Substitutions in an antibody Fv modelled against a RelE/ParE family toxin

The surface covered by this antibody Fv centred on a helix rich in arginine and lysine, and extended over neighbouring strands and a loop bearing hydrophobic side chains. It belonged to a Sphingomonadaceae RelE/ParE family toxin from a type II toxin-antitoxin system. All structures and binding effects described here were computed predictions, not measurements.

Target sequence: MSSAWTLEFTPRARKQLRKLNPQVSERIVRTLRRDMDAGINPRDTWDPLVGQLTGLWKYRIGDYRAIACVEDDRIVVVVIDVDHRSKVYR

Starting design: VH: QVQLQQSGAELVKPGASVKLSCKASGYTFILFDIHWVKQRPGQGLEWIGEINAFNGKANYNQIFEGKATLTVDKSSTTAYLQLSSLTSEDSAVYYCARDQLSPEGREYWGQGTSVTVSS VL: DIVMTQSPSSLTVTAGEKVTMTCKSSQSLADYIFGNNYLTWYQQIPGQPPKLLIYWASTRASGVPDRFTGSGSGTDFTLTISSVQAEDLAVYYCQNKYSDTLTFGVGTKLELK

Folding the sequences together gives this model.
């Protein structure tokens, strides 16, 4: 039996995705959903952040990356930021 | 509990500047954008802009460019709205608001700060 | 900028009546990625901050009574109150949450006879 993680996007993340080339946005969303649909624990595939962003997680999608918080009690990954790797917080 | 506590009422002279604060508590500050909204007496709502608490980047309604400056201080979890070159048109209540994180269906609004510009 | 046009500007009704008000955007608020319409409704009671009522055109915010229904898509949106209560007397604003500038409509004022 596997638990399916839910993927949610904040208003900021949704706006960021709407501004990208549609094929890029579709690939980003598809990639992020793939692991959630398979029931993979996001802490096994996302990288933890440090410093001011301790407690947040990042995931690389080509030239882009997503930042999210993980809510274990709701089994939810909430994406708060999606941007080009050169522009996103390090 | 999530709270946005705004600074007190301001009585200011034309041509001056004022800096309003919005102290956030009860949540992780960098996860959410802070929005600012103006409402003149008896009038509707005007969106001033938003600031990304994650990176400090602001986005403005063009009618407030040159009038409004949005900043954040992550260490004090406080957002600021600075208004410059005040005129009577700037007399209003100013609200800060936090966006919803996900489809939980909650936004949080400060109580508003009244600014009165009088000669 | 997306222009938000609300109508009517005011309504005077009897408690228990059904009320319908509209909001029209100058551009589509539909999202090709998630399928949502980024239209938000606010209720503002005099002397209070605005309160989130409906988001994504039709999803009720937490704690909002069932009598409030949002509908519509694209450019045409409707807020319906199935049976108006005294506490519903307020100004109702729509807001575009699709574009860079999150413009409000001018509001619809609901009054009780």
């Amino acid at each position: 039996m596997s638990s399916a993680w839910t993927l949610e996007f904040t208003p900021r993340a949704r706006k960021q995705l709407r501004k990208l080339n549609p094929q890029v946005s579709e690939r980003i969303v598809r990639t992020l959903r793939r692991d959630m649909d398979a029931g993979i624990n996001p802490r096994d595939t996302w990288d933890p952040l440090v410093g001011q962003l301790t407690g947040l997680w990042k995931y690389r999608i080509g030239d882009y990356r997503a930042i999210a918080c993980v809510e274990d009690d709701r089994i939810v990954v909430v994406v708060i930021d999606v941007d080009h790797r050169s522009k996103v917080y390090r | 509990q999530v709270q946005l506590q705004q600074s007190g009422a301001e009585l200011v002279k034309p041509g001056a500047s004022v800096k309003l604060s919005c102290k956030a508590s009860g949540y992780t500050f960098i996860l959410f954008d802070i929005h600012w909204v103006k409402q003149r007496p008896g009038q509707g709502l005007e969106w001033i802009g938003e600031i990304n608490a994650f990176n400090g980047k602001a986005n403005y309604n063009q009618i407030f460019e040159g009038k409004a400056t949005l900043t954040v201080d992550k260490s004090s979890t406080t957002a600021y709205l600075q208004l410059s070159s005040l005129t009577s048109e700037d007399s209003a209540v100013y609200y800060c608001a936090r966006d919803q994180l996900s489809p939980e269906g909650r936004e949080y609004w400060g109580q508003g700060t009244s600014v009165t510009v009088s000669s | 900028d997306i222009v938000m046009t609300q109508s009517p500007s005011s309504l005077t009704v009897t408690a228990g009546e059904k009320v319908t008000m509209t909001c029209k955007s100058s551009q589509s608020l539909a999202d090709y990625i998630f399928g949502n319409n980024y239209l938000t409704w606010y209720q503002q009671i005099p002397g209070q901050p605005p309160k989130l009522l409906i988001y994504w055109a039709s999803t009720r915010a937490s704690g909002v009574p069932d009598r409030f229904t949002g509908s519509g898509s694209g450019t045409d949106f409707t807020l319906t109150i199935s049976s108006v209560q005294a506490e519903d007397l307020a100004v109702y604003y729509c807001q575009n949450k699709y574009s860079d500038t999150l413009t409000f409509g001018v509001g619809t004022k609901l009054e009780l006879k």

Numbering is sequential along each chain, without an antibody scheme. Binder residues are marked VH or VL, and unmarked residues are the target's.

In the starting design, which was the first lead, the VL loops surrounded Arg14, Leu17 and Arg18. VH Asp33, VH Glu50, VL Asp31 and VL Asp100 formed salt bridges with Arg12, Lys15, Arg18 and Lys19, respectively. Each step modified the current lead, and its substitutions were kept only if it ranked better.

Step 1. Substituting VH leucine 101 to aspartate, VH glutamate 104 to isoleucine and VL isoleucine 33 to lysine ranked far worse. VL Ile33 had packed against Leu17 and Arg18, whereas the lysine lay against Ser25, and the salt bridge from VL Asp31 to Arg18 disappeared. Neither new VH residue held a steady contact. Trading a hydrophobic group for positive charge beside the basic helix plausibly contributed.

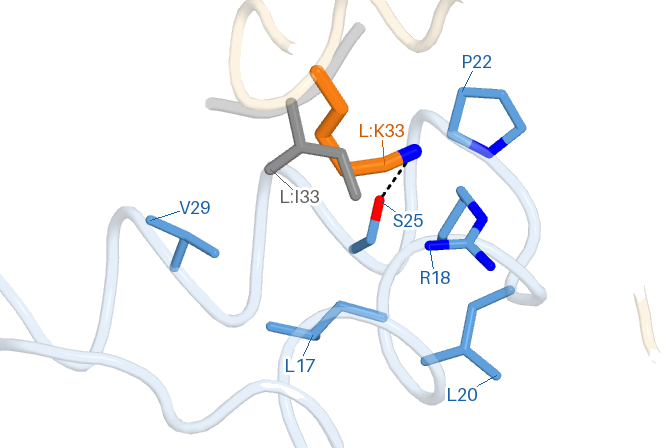
VL isoleucine 33 (gray) to lysine (orange), with target residues including Leu17, Arg18 and Ser25 in blue. The close-ups each come from a single predicted structure, whose polar contacts are dashed; the description keeps to bonds found in a majority of the models.

Step 2. With VL tyrosine 32 to arginine, VL asparagine 36 to arginine and VL leucine 102 to phenylalanine, the modelled interface deteriorated. VL Arg32 gave up the tyrosine's contact with Pro22. VL Arg36 replaced a hydrogen bond to Arg14 with a nearby, probably repulsive, positive charge, and VL Phe102 only grazed Lys15.

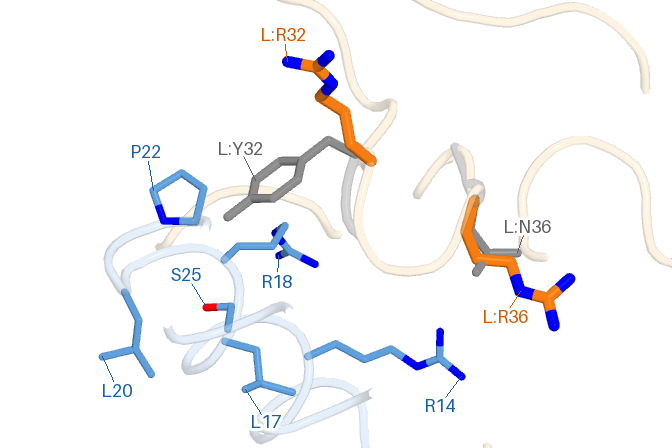
VL tyrosine 32 and VL asparagine 36 to arginine, with Arg14, Arg18 and Pro22.

Step 3. Changing VH asparagine 59 to lysine, VL phenylalanine 34 to methionine and VL tryptophan 56 to tyrosine was predicted to be severely damaging. The VL Phe34 ring had spanned Phe9, Arg14 and Leu17, but methionine retained only Phe9. VH Lys59 brought like charge near Lys19. VL Tyr56 hydrogen-bonded to Arg14 instead of packing against it, while VL Asn36 lost its own bond there.

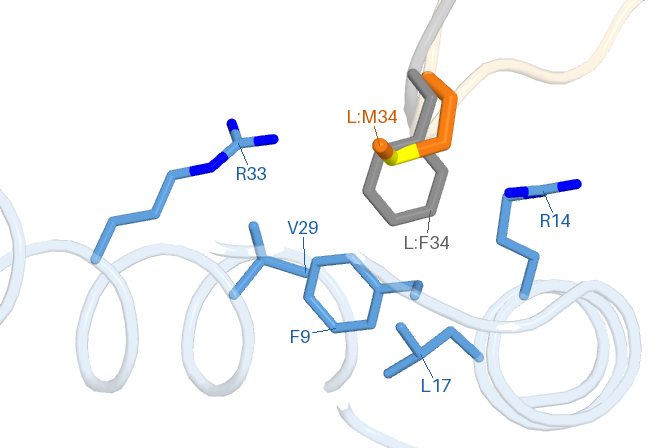
VL phenylalanine 34 to methionine, with Phe9, Arg14 and Leu17.

Step 4. The combination of VH leucine 101 to threonine, VL phenylalanine 34 to valine and VL leucine 102 to phenylalanine ranked much worse. The smaller VL Val34 gained a backbone hydrogen bond to Arg33 but missed Leu17. The Fv shifted, and VH Phe54 left Leu53 and Ile67. New contacts, including VL Phe102 against Lys15, apparently did not compensate.

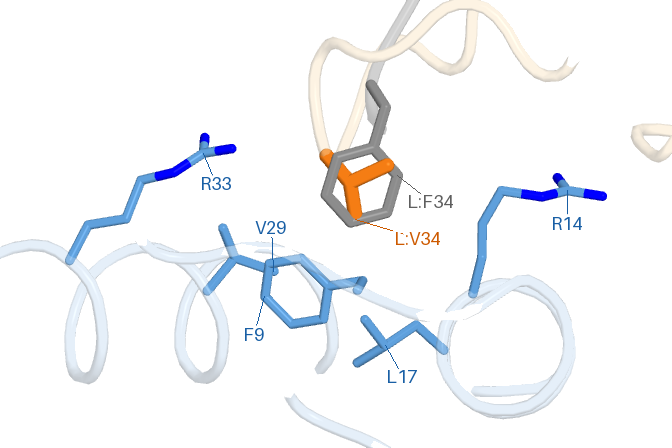
VL phenylalanine 34 to valine, with Phe9, Arg14, Leu17 and Arg33.

Step 5. Substituting VH aspartate 33 to glutamine, VL phenylalanine 34 to tyrosine and VL tyrosine 98 to glutamate ranked far worse. The changes removed the charge paired with Arg12 and a ring lying against Arg18, and added a hydroxyl to the ring beside Leu17. The Fv could not be placed reliably, so no new contacts were available to explain the result.

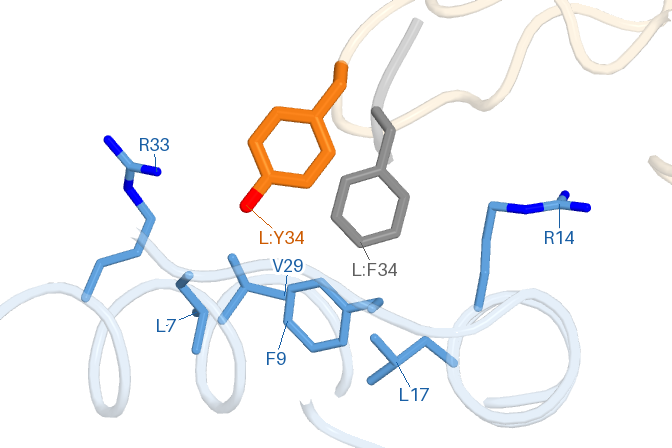
VL phenylalanine 34 to tyrosine, with Phe9, Arg14, Leu17 and Val29.

Step 6. After VH phenylalanine 54 to valine, VL isoleucine 33 to tryptophan and VL aspartate 100 to threonine, the modelled interface deteriorated sharply. VH Val54 kept Leu53 but lost Ile67 and Tyr89. The bulky VL Trp33 lay against Ser25, Glu26 and Val29 rather than Leu17 and Arg18, and neutral VL Thr100 offered Lys19 a hydrogen bond in place of a salt bridge.

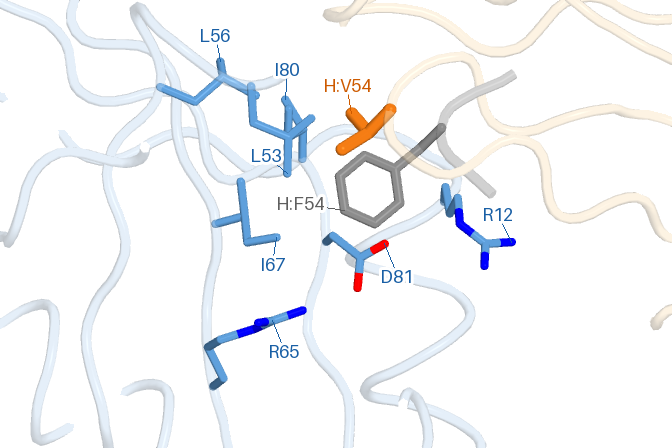
VH phenylalanine 54 to valine, with Leu53, Leu56 and Ile67.

Step 7. Together, VH alanine 53 to threonine, VL phenylalanine 34 to glutamate and VL tyrosine 98 to glutamate were predicted to be highly damaging. The glutamates formed salt bridges with Arg14 and Arg18, and VH Thr53 hydrogen-bonded to Arg12. However, the packing of both rings and the VL Asp31 salt bridge were lost, suggesting that complementary charge could not replace aromatic contact here.

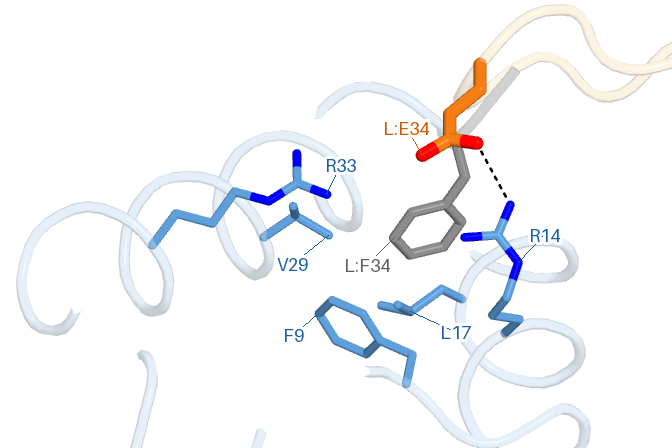
VL phenylalanine 34 to glutamate, with Phe9, Arg14 and Leu17.

Step 8. A design carrying VH phenylalanine 54 to tyrosine, VL aspartate 31 to tryptophan and VL aspartate 100 to asparagine ranked far worse. The salt bridges to Arg18 and Lys19 gave way to packing and a hydrogen bond, respectively. VL Trp31 occupied Leu17 and Arg18, apparently displacing VL Ile33, while VH Tyr54 exchanged contact with Tyr89 for Asp81.

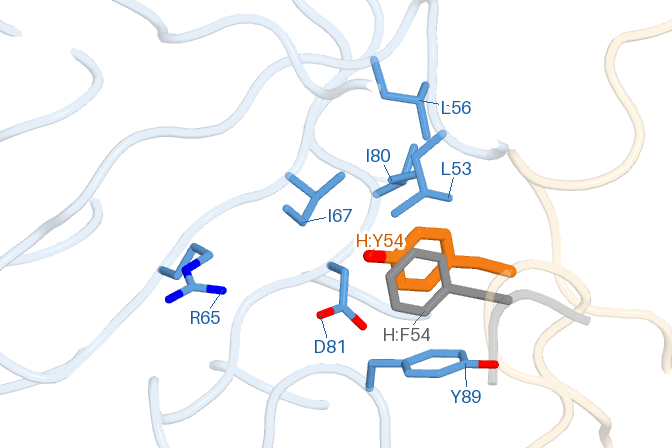
VH phenylalanine 54 to tyrosine, with Leu53, Ile67, Asp81 and Tyr89.

Step 9. Changing VH aspartate 33 to glutamate, VL aspartate 31 to glutamate and VL tyrosine 32 to leucine ranked worse. VH Glu33 preserved the Arg12 salt bridge, but VL Glu31 formed none with Arg18, so length may have mattered there as well as charge. VL Leu32 lost Pro22, and the hydrogen bonds from VL Asn36 and VL Tyr38 to Arg14 disappeared.

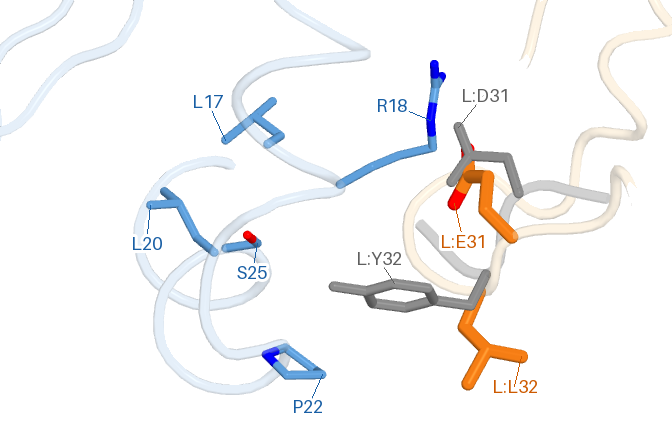
VL tyrosine 32 to leucine and VL aspartate 31 to glutamate, with Arg18 and Pro22.

Step 10. Substituting VH asparagine 52, VL tyrosine 32 and VL lysine 97, each to phenylalanine, was predicted to be advantageous. VH Phe52 gave up a hydrogen bond to Arg12 but still packed against it and also reached Ile80 and Asp81. VL Phe32 kept Pro22 and added Glu26. VL Phe97 made a backbone hydrogen bond to Arg18, which the lysine had only brushed. Broader packing and less positive charge probably helped, although no substitution was tested alone. This design became the current lead.

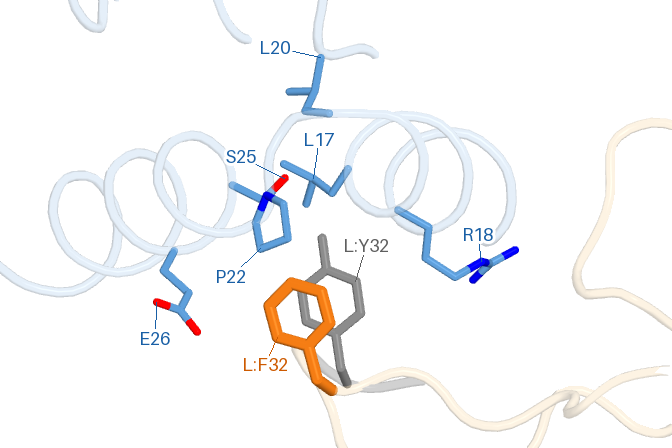
VL tyrosine 32 to phenylalanine, with Pro22, Ser25 and Glu26.

Step 11. With VH asparagine 59 to leucine, VL tyrosine 38 to tryptophan and VL tyrosine 98 to serine, the design ranked far worse than the current lead. VL Trp38 kept Arg14 but exchanged Arg18 for Pro11, VL Ser98 scarcely reached Arg18, and VL Asp31 lost its hold on that residue too. VH Leu59 made only a marginal contact. Uncovering Arg18 was the likely cost.

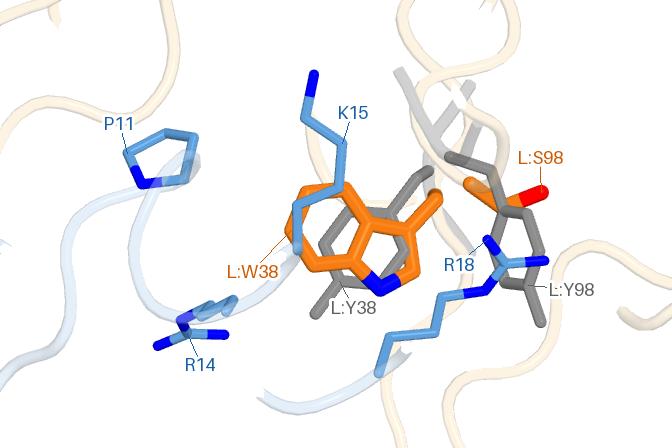
VL tyrosine 38 to tryptophan and VL tyrosine 98 to serine, with Pro11, Arg14 and Arg18.

Step 12. The substitutions VL phenylalanine 32 to lysine, VL phenylalanine 34 to tyrosine and VL asparagine 36 to glutamine were predicted to be damaging. VL Lys32 left Pro22 and Glu26, and VL Gln36 lost the bond to Arg14. VL Tyr34 merely grazed Val29, perhaps because its hydroxyl fitted poorly near Phe9 and Leu17.

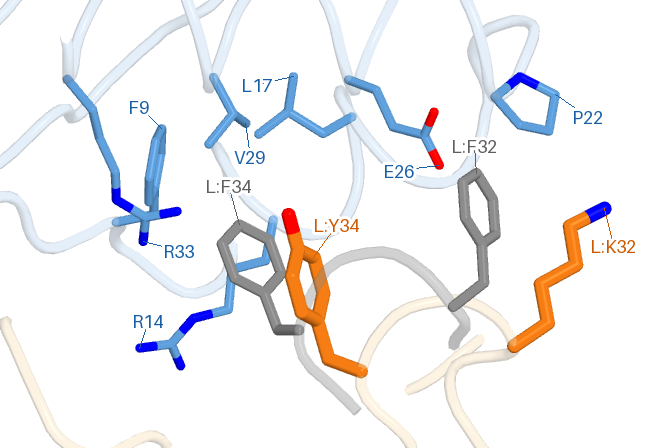
VL phenylalanine 34 to tyrosine and VL phenylalanine 32 to lysine, with Phe9, Leu17, Pro22 and Val29.

Step 13. Combining VH phenylalanine 52 to tyrosine, VH leucine 101 to phenylalanine and VL asparagine 36 to serine ranked worse. VH Tyr52 hydrogen-bonded to the Ile80 backbone instead of packing against that residue, VH Phe101 met Thr10 and Pro11 rather than Val78, and VL Ser36 kept the Arg14 bond. These exchanges did not clearly explain the decline, though the VL Asp31 salt bridge was also lost.

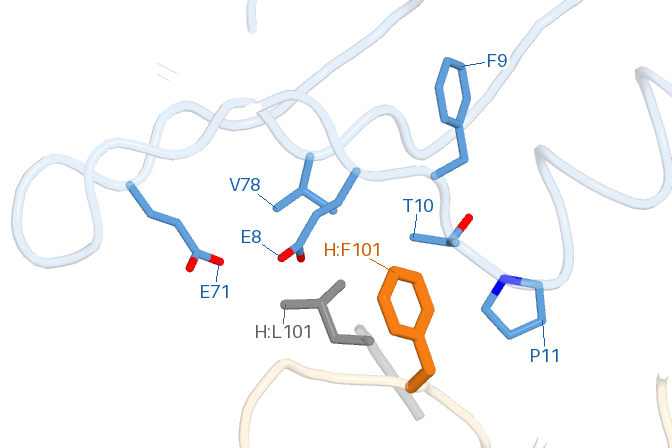
VH leucine 101 to phenylalanine, with Thr10, Pro11 and Val78.

Step 14. Following VH glutamate 50 to glycine, VL asparagine 36 to leucine and VL tyrosine 98 to phenylalanine, the modelled interface deteriorated. Glycine removed a salt bridge to Lys15, which paired with VL Asp100 instead, and leucine could not hydrogen-bond to Arg14. VL Phe98 preserved the tyrosine's Arg18 contacts, but the VL Asp31 salt bridge broke. The lost polar pairings seemed the likeliest cause.

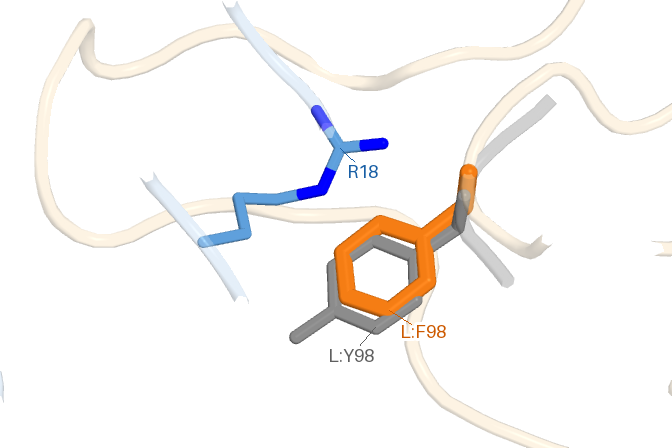
VL tyrosine 98 to phenylalanine, with Arg18.

Step 15. With VH leucine 31 to isoleucine, VH leucine 101 to lysine and VH serine 102 to tyrosine, the modelled interface improved. VH Ile31 kept Ile80 and exchanged Cys69 for Leu56. VH Lys101 traded Val78 packing for a salt bridge with Glu71, albeit near the positive Arg74. VH Tyr102 covered Thr10, Pro11 and Arg14, where serine had touched Glu8. The ring and the charge pair may both have contributed, and all three substitutions were carried forward.

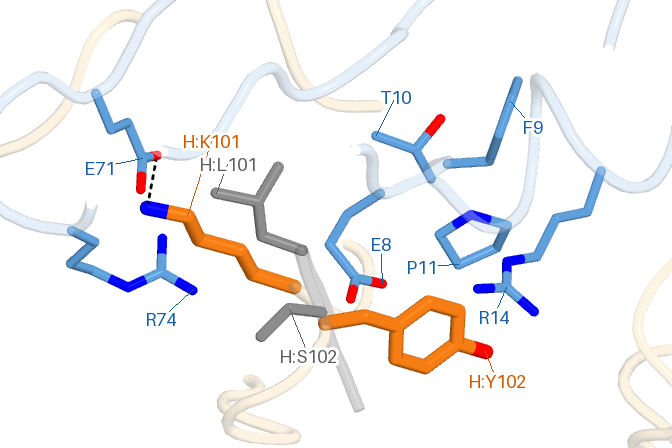
VH leucine 101 to lysine and VH serine 102 to tyrosine, with Thr10, Pro11, Arg14, Glu71 and Arg74.

The best design combined the substitutions of steps 10 and 15. It ranked better than the start, and its interface was predicted with confidence.

Final design: VH: QVQLQQSGAELVKPGASVKLSCKASGYTFIIFDIHWVKQRPGQGLEWIGEIFAFNGKANYNQIFEGKATLTVDKSSTTAYLQLSSLTSEDSAVYYCARDQKYPEGREYWGQGTSVTVSS VL: DIVMTQSPSSLTVTAGEKVTMTCKSSQSLADFIFGNNYLTWYQQIPGQPPKLLIYWASTRASGVPDRFTGSGSGTDFTLTISSVQAEDLAVYYCQNFYSDTLTFGVGTKLELK

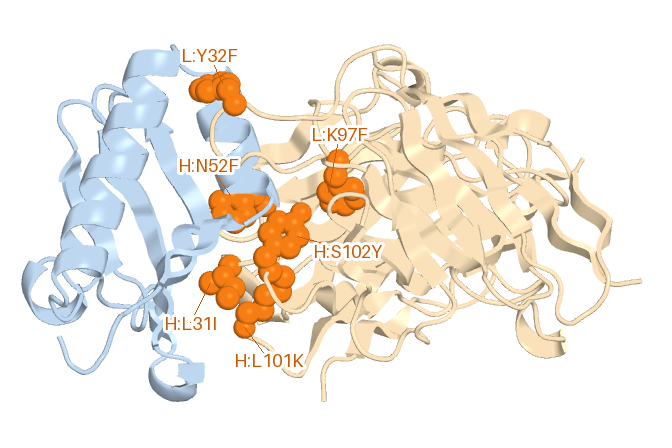
The whole final complex, with the target pale blue, the binder pale orange and side chains differing from the start as orange spheres.

Overall, the predictions favoured a binder that met the basic helix with both acids and aromatic rings, although the grouped substitutions left individual preferences as inferences. The charge pairs came from VH Asp33, VH Glu50, VL Asp100 and the short VL Asp31. VL Phe34, VL Tyr38, VL Trp56 and VL Tyr98 packed around Arg14 and Arg18, supported by a small hydrogen-bonding residue at VL 36, an aliphatic one at VL 33 and a ring at VL 32 against Pro22. Phenylalanines at VH 52 and VH 54, with an aliphatic residue at VH 31, suited the patch formed by Leu53, Leu56, Ile67 and Ile80. Rings at VL 97 and VH 102 covered Pro11, and lysine at VH 101 found an acidic partner in Glu71. The predictions disfavoured adding positive charge beside the basic helix, placing tryptophan at VL 31 or VL 33, removing established salt bridges, and replacing the rings at VL 34 and VL 98 with smaller or more polar side chains.